Researcher: One arginine stands out at this site, sitting on a target loop with several binder side chains gathered around it. The target is an archaeal OB domain-containing protein, possibly just one domain of it, and the binder is a nanobody.

Target: MKAKDLRAESKVDSIELTVTSKGEVREFSSRSGAVGKVCDCKVKDADGDELQVTLWNEEIERVQANDRIRISNGWVREWRGNLQVSAGRYGRLEVLK

Starting binder: QVQLQESGGGLVQAGGSLRLSCAASGNFISDRNVGWYRQAPGKERELVAGITSGGSTDYADSVKGRFTISRDNAKNTVYLQMNSLKPEDTAVYYCAVSLFPGIDLDYIYAYWGQGTQVTVSS

Predicted complex (target, then binder):
């Protein structure tokens, strides 16, 4: 899939992206008491279309600027007029060689 | 970028009341879940009260019946009314907003205010 195919509040089966930059790492707390770290990063698809990816916990350390990644079974959200994709609890984020 | 500003803290005698406010820029809060956390010196930050985007509320056992969380979406503001204050309520109180709009199975708070000090003297 490409960025142009994404729709807010829907699943993405598989999308390949290149990381252009990583944003600020923020702490999070869940209602159930889980704690961790979250980081938004800017990415581009093969057509050069920009979007954001949310990285969670150990994903933050695995992903660097200029890496190619694949998100499988991800989720698309809209925030401030921009689409964001994350693997979520059911998906997978892979760093590609 | 999201900016959260707490206000309403201060010094109050035990048994007194304070009303905390958390204001956000724009319409950021109106469709999100908001919580109030507190952190006393030497202790971990704890969730005190939460309110969903739909208006449902919940409270920590230590504050039930004394604290009330409410929201005013027209003003993009969430309040914490704190009554019957005790010295053990002394802490820095933080407003926290959920990472995503709408209702998740497990709310993730990822936007934090700077905090406002509440001090309850005996």
């Amino acid at each position: 899939m490409k960025a142009k195919d994404l729709r807010a509040e829907s699943k993405v089966d598989s999308i390949e992206l290149t990381v252009t930059s990583k944003g600020e790492v923020r702490e999070f707390s869940s209602r159930s008491g889980a704690v961790g770290k979250v980081c938004d990063c800017k990415v581009k698809d093969a057509d050069g279309d920009e979007l954001q990816v949310t990285l969670w916990n150990e994903e933050i350390e695995r992903v660097q600027a200029n890496d190619r990644i694949r998100i499988s079974n991800g989720w698309v959200r809209e925030w401030r007029g921009n689409l964001q994709v994350s693997a979520g609890r059911y998906g997978r984020l892979e760093v590609l060689k | 970028q999201v900016q959260l500003q707490e206000s309403g803290g201060g010094l109050v005698q035990a048994g007194g009341s304070l009303r905390l406010s958390c204001a956000a820029s724009g319409n950021f809060i109106s469709d999100r879940n908001v919580g109030w956390y507190r952190q006393a010196p030497g202790k971990e930050r704890e969730l005190v009260a939460g309110i969903t985007s739909g208006g449902s509320t919940d409270y920590a056992d230590s504050v039930k019946g004394r604290f009330t969380i409410s929201r005013d979406n027209a003003k993009n503001t969430v309040y914490l009314q704190m009554n019957s204050l005790k010295p053990e309520d002394t802490a820095v109180y933080y407003c926290a907003v959920s990472l995503f709009p709408g209702i998740d199975l497990d709310y993730i708070y990822a936007y934090w205010g700077q905090g406002t000090q509440v001090t309850v003297s005996s």

With each chain numbered sequentially, how do the two meet?

Modeller: All the structures and binding outcomes here are computed, not measured. That arginine is the target's R31, contacted by binder L47, D58, Y107 and Y109. The binder's CDR3 forms backbone hydrogen bonds along target S29 to R31 and lays hydrophobic side chains on target W56, while CDR1 rests against target W79.

Researcher: Would the binder bind better or worse after D58Y+P101V+Y107A?

Modeller: Better, by prediction. In CDR2, Y58 trades a salt bridge with target R31 for packing against it. In CDR3, P101 only grazed target R77, whereas V101 rests on target W79. A107 keeps its backbone hydrogen bond to R31, though it and binder Y109 stop packing there. The new nonpolar contacts may outweigh the losses, but no mutation can take sole credit. This becomes the best design so far, the basis for new variants until one beats it.

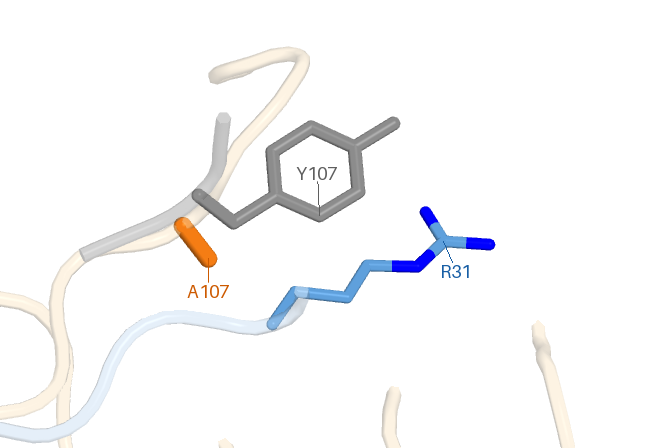
Y107A beside target R31, with the old side chain gray, the new one orange and target residues blue. Here and below, any dashes link polar atoms that lie close in one sampled model; some don't hold up in repeat predictions, and the text doesn't count them.

Researcher: If S30R+N33P+I103P goes into the binder, is the complex more or less stable?

Modeller: Less stable, in the model. Binder positions 30 and 33 in CDR1 and 103 in CDR3 have no lasting target contact before or after, so the contacts don't explain the decline.

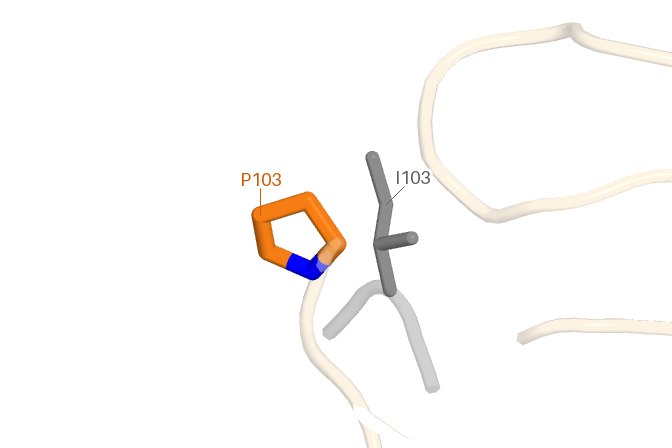
I103P, with no target residue near enough to draw.

Researcher: Does Y58Q+D106H improve complementarity at the interface?

Modeller: No, predicted binding worsens sharply, and no reliable pose emerges. Binder Y58 packs on target R31, and D106 in CDR3 hydrogen-bonds to the backbone of target R31 and S32 and to the S32 side chain. A carboxylate suits such a cluster of donors, and histidine probably cannot reproduce that grip, though losing the tyrosine may also matter.

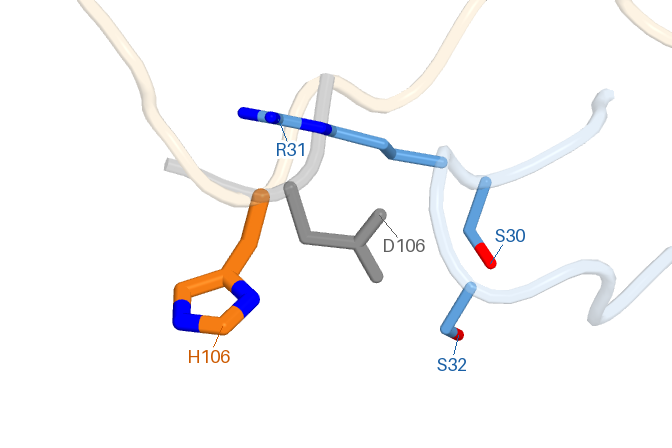
D106H beside target S30, R31 and S32.

Researcher: With D106T+I108V+Y109D, does the binder become less sticky toward the target?

Modeller: Yes, much less sticky by prediction, with no dependable placement. Besides removing the D106 carboxylate, this shortens binder I108, which lies on target F28, S30 and W56. It also puts a charge in place of binder Y109, which packs on target S29 and pairs with its backbone. Any of these could loosen CDR3.

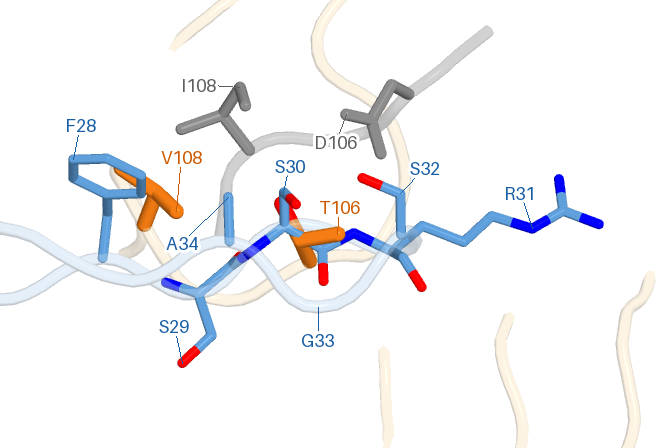
I108V and D106T, laid onto the earlier design's pose, near target F28 and S29 to A34.

Researcher: Does F100W+Y109V make this a weaker binder?

Modeller: Yes, it is expected to be far weaker, and its position is uncertain. Binder F100 in CDR3 sits against target W56 and R77, where tryptophan may be too bulky. Valine at 109 could still pair through its backbone, but offers target S29 no ring.

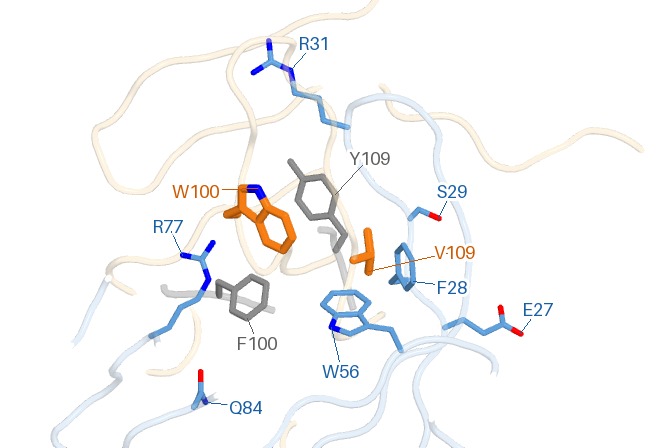
F100W and Y109V, laid onto the earlier design's pose, near target S29, W56 and R77.

Researcher: Does binding get worse or better with S30R+G102L+I103P?

Modeller: Worse, the prediction suggests. None of these binder positions had a steady contact. Now L102 brushes target G88 and P103 packs on target W75, while R30 stays unengaged. Added contacts don't account for a loss, so the cause is unclear.

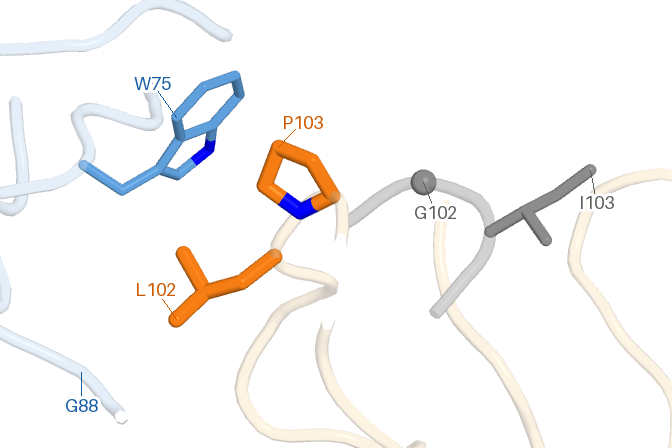
G102L and I103P near target W75 and G88, with the old binder laid onto the new pose.

Researcher: Would binding be better or worse after just S30R+I103P?

Modeller: Neither, it is predicted to be similar. Binder P103 finds no partner, and R30 comes near the like charge of target R80. That repulsion may offset new salt bridges from binder D31 to R80 and binder D104 to target R77. The best design so far stays.

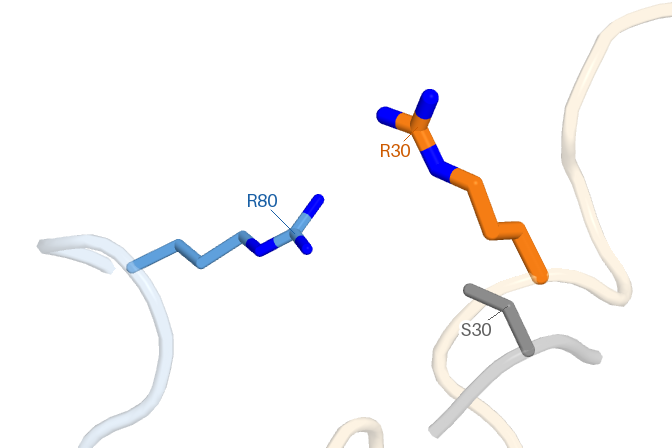
S30R beside target R80.

Researcher: Is the complex more or less stable with S30R+L99R+A107E?

Modeller: Far less stable, as modelled, with no convincing pose. Binder L99 in CDR3 packs on target W56, and A107 bonds to target R31 through its backbone. Charging that leucine position could be costly, and any attraction between E107 and R31 fails to save the variant.

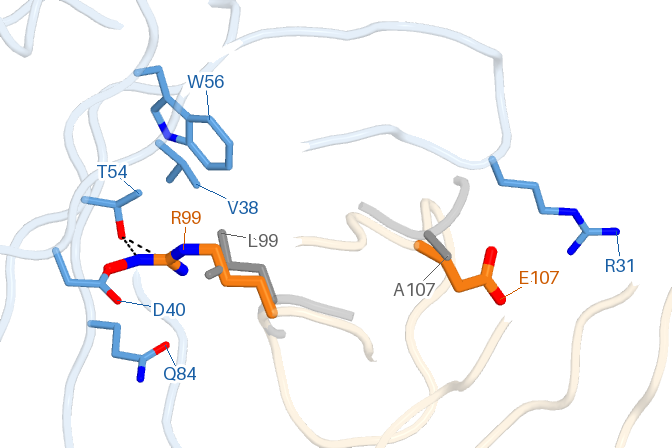
L99R and A107E near target R31, D40, T54 and W56.

Researcher: Does D31P+R32D give a better fit to the target?

Modeller: No, computed binding falls steeply and the pose is unresolved. Binder D31 has no steady contact and R32 only skims target W79, so direct contacts explain little. A proline beside a charge reversal might reshape CDR1.

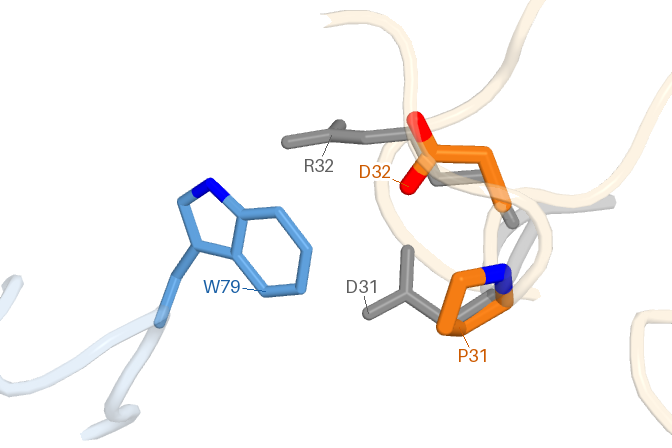
R32D and D31P, laid onto the earlier design's pose, beside target W79.

Researcher: Does F100E+L105V+I108L make the binder less sticky?

Modeller: Yes, far less sticky in the prediction. Binder E100 still packs on target R77 and adds a salt bridge to it, but loses target W56. V105 skims target R31 as leucine did, and L108 keeps the isoleucine's partners. I infer that the charge pair is a poor exchange for aromatic packing, although the subtler shape changes could contribute.

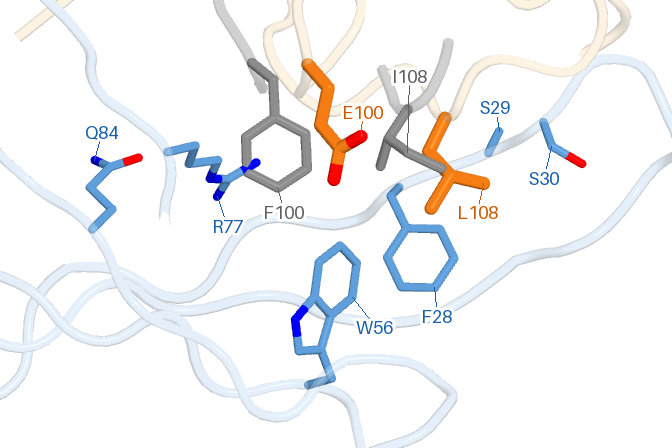
I108L and F100E near target F28, S30, W56 and R77.

Researcher: Is the binder weaker with D31Y+D106G+I108L?

Modeller: Yes, much weaker by prediction, and it cannot be placed reliably. Glycine at 106 has no side chain to hydrogen-bond with the target's R31 and S32. That is a plausible cause, but the variant also enlarges the unengaged D31 and reshapes I108 against target F28 and W56.

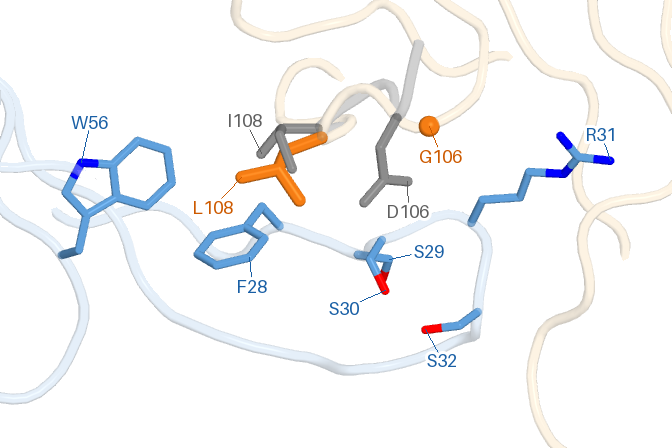
I108L and D106G near target F28, S30, R31, S32 and W56.

Researcher: Does binding get worse or better with D31N+R32Y?

Modeller: Most likely far worse, with no trustworthy pose in the model. Tyrosine might in principle stack on target W79, which binder R32 only brushes. The sparse original contacts don't explain the drop, but both variants that replace this charged CDR1 pair fare badly, hinting at a structural role.

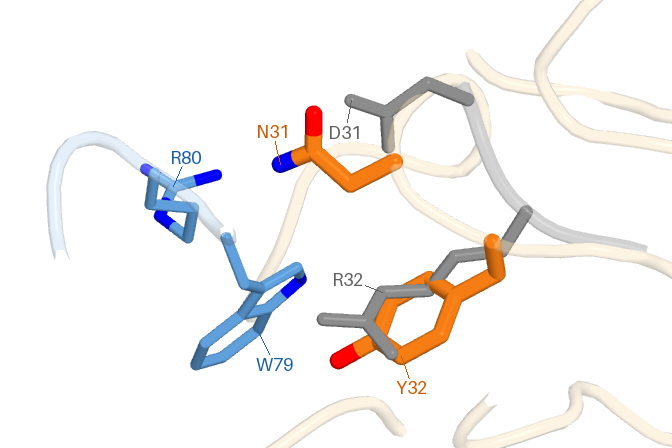
D31N and R32Y near target W79 and R80.

Researcher: Would it bind better or worse after D31N+Y109R+Y111L?

Modeller: Much worse, the prediction says, again without a settled pose. Binder Y109 lies on target S29 and Y111 on target R26, so the end of CDR3 loses its flat surfaces against that strand. Another arginine may also be unwelcome near R26 and R31. The part played by D31N is unknown.

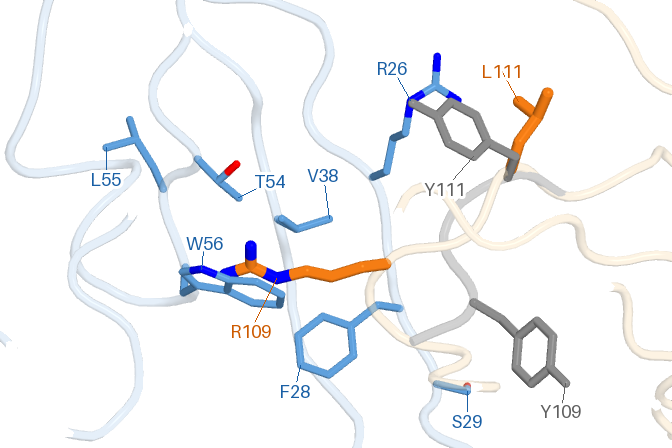
Y109R and Y111L, laid onto the earlier design's pose, near target R26, F28 and S29.

Researcher: With F100W+D106H+Y111D, is the complex more or less stable?

Modeller: It is predicted to be far less stable, with no credible arrangement. The mutations alter the ring on target W56 and R77, the carboxylate holding target R31 and S32, and the ring on target R26. F100W and D106H each appeared in an earlier poor variant, but neither is tested alone.

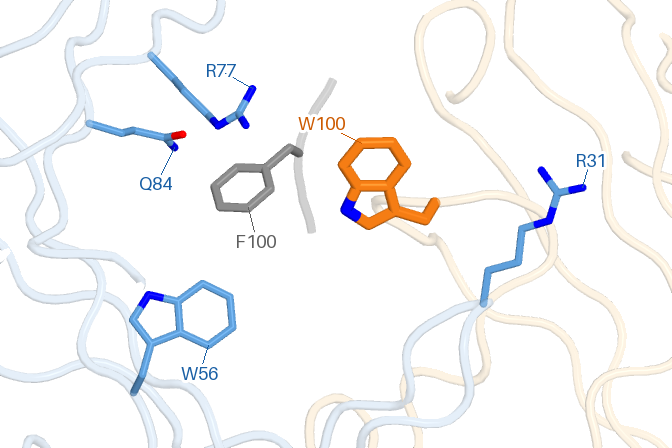
F100W, laid onto the earlier design's pose, near target R31, W56, R77 and Q84.

Researcher: Does R32H+D106S improve complementarity?

Modeller: No, modelled binding is far worse and the pose is in doubt. Serine can hydrogen-bond, but is shorter than aspartate and uncharged, so it probably cannot hold target R31 and S32 in the same way. R32H also changes the binder's light contact with target W79, which clouds the attribution.

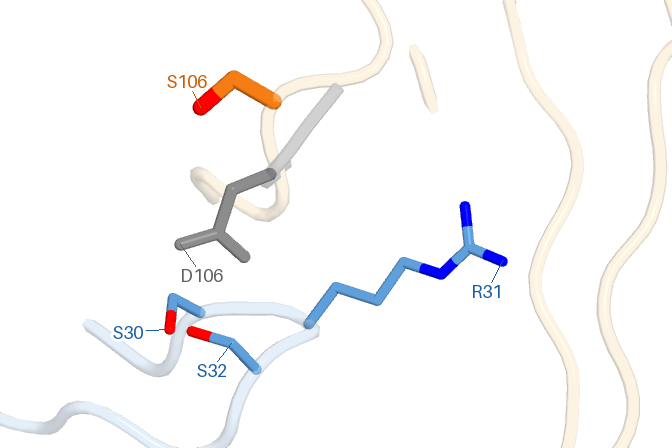
D106S, laid onto the earlier design's pose, beside target S30, R31 and S32.

Researcher: Does the binder become less sticky with S98A+G102L+I103P?

Modeller: No, it is predicted to be stickier, and becomes the best design so far. All three CDR3 positions lacked steady contacts. A98 still does, but L102 grazes target G88 and R89, and P103 sets its nonpolar ring on target W75. Binder D104 gains a salt bridge to R89, N27 a backbone hydrogen bond to target R80, and Y109 packing on target R31, while L99 leaves target W56. G102L+I103P did worse alongside S30R, so the gain may depend on adding A98, keeping binder S30, or both.

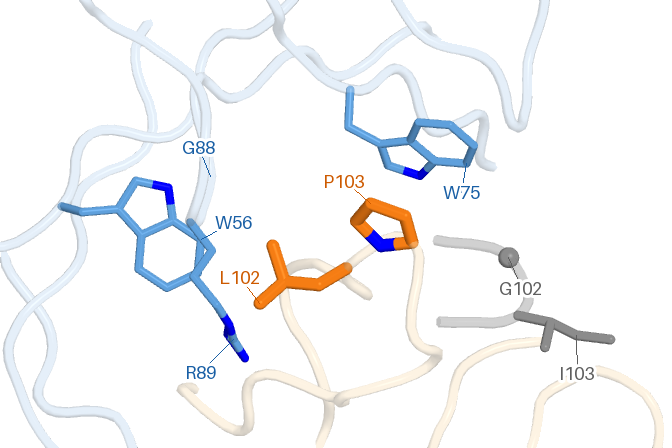
G102L and I103P near target W56, W75, G88 and R89, with the old binder laid onto the new pose.

Researcher: Does S30W+V101Q make it a weaker binder?

Modeller: Yes, far weaker in the prediction. Binder W30, like the serine, has no steady partner, and Q101 keeps the valine's backbone hydrogen bond to target R77. Binder L102 gains packing on target W75, while N27 loses its bond to target R80. These shifts hardly explain so large a fall.

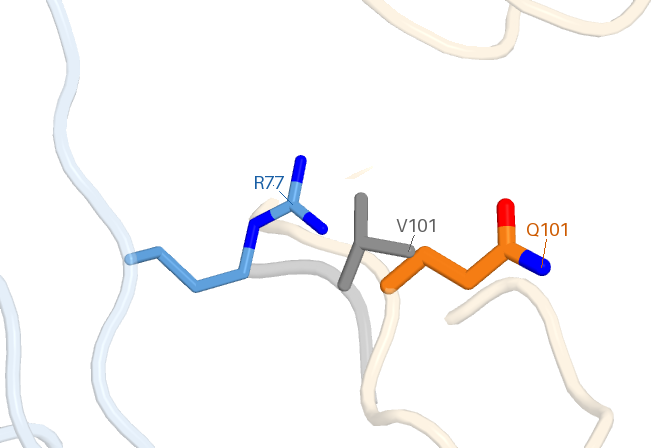
V101Q beside target R77.

Researcher: Does binding get worse or better with N33P+L105G?

Modeller: Better, most likely, and the predicted gain makes this the best design so far. Binder P33 packs on target W79, where asparagine had no steady contact, and G105 skims target R31 as leucine did. Binder V101 also packs on W79, L102 gains a backbone hydrogen bond to target R77, and D31 bonds to the backbone of target R80 as N27 loses its bond to that residue. Proline suits a tryptophan face, but it made no contact in the earlier variant with N33P. The fit presumably depends on context, perhaps including the flexibility of G105.

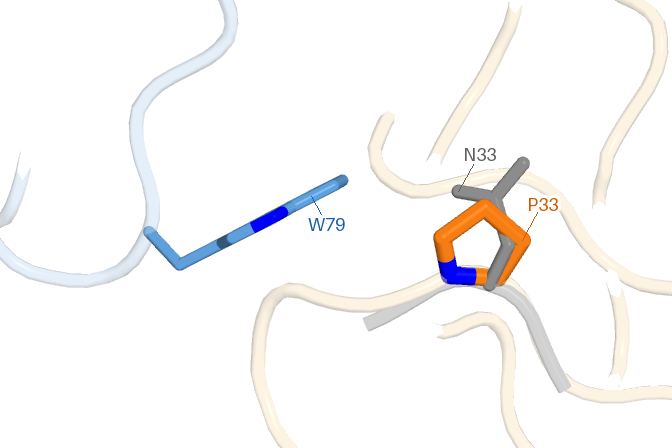
N33P beside target W79.

Researcher: Would it bind better or worse after F100Y+P103Y+G105L?

Modeller: Far worse, as computed. Binder F100 nestles among target W56, W75, R77, Q84 and S86, whereas Y100 lies on target W79 instead. Y103 leaves W75 for target G88 and R89, and L105 loses touch with target R31. Binder P33 comes off W79, L99 off target D40, and D31 loses its bond to target R80. New contacts from binder N27 to R80 and D106 to R31 don't compensate. The added hydroxyl may not fit the phenylalanine's niche, though any of the three mutations could drive this rearrangement.

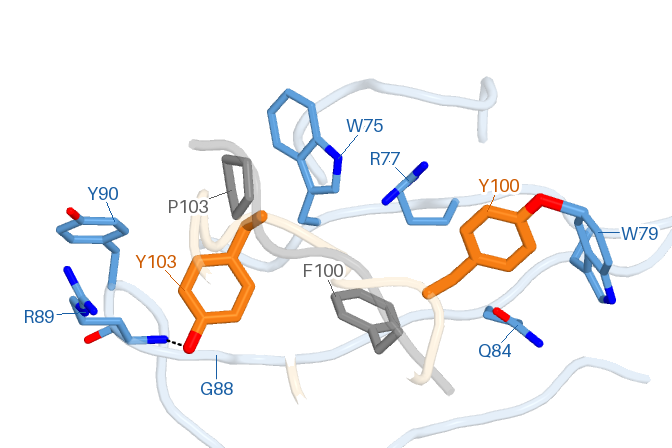
F100Y and P103Y near target W75, R77, W79, Q84, G88 and R89.

Researcher: Which design comes out best overall?

Modeller: The one carrying N33P+D58Y+S98A+P101V+G102L+I103P+L105G+Y107A. It has a confident modelled interface and is predicted to bind far better than the start.

Final binder: QVQLQESGGGLVQAGGSLRLSCAASGNFISDRPVGWYRQAPGKERELVAGITSGGSTYYADSVKGRFTISRDNAKNTVYLQMNSLKPEDTAVYYCAVALFVLPDGDAIYAYWGQGTQVTVSS

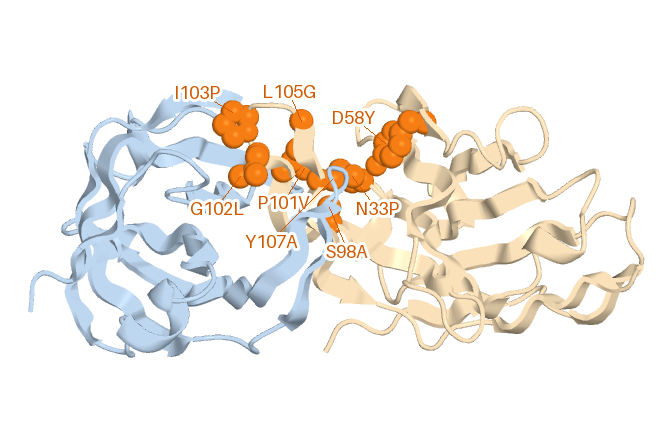
The whole final complex, with the target pale blue, the binder pale orange and side chains that differ from the start as orange spheres.

Researcher: What does this target want from a binder?

Modeller: The predictions favor a CDR3 that follows the target's strand and loop from R26 to S32. Binder A107 and Y109 pair with the backbone, I108 supplies a branched hydrophobe against target F28 and W56, and Y109 and Y111 provide flat rings. Aspartate at 106 hydrogen-bonds to the loop, and in the final design both it and binder D104 form salt bridges with target R89. In the framework, binder Y37 and W112 pack on target S29, while L47 joins CDR2's Y58 on target R31.

They also favor nonpolar cover for the target's exposed tryptophans: binder F100 against W56 and W75, L102 on W56, P103 on W75, and V101 and P33 on W79. Binder L99 packs nearby on target V38, D40 and T54.

The predictions argue against replacing binder D106, F100, I108, Y109 or the D31 and R32 pair, since every variant that does so fares far worse. Bulky residues at binder position 30 never come with a gain, and neither does trading aromatic packing for a salt bridge at 100. Because every variant combines mutations, these are preferences inferred from combinations, and real binding remains unknown.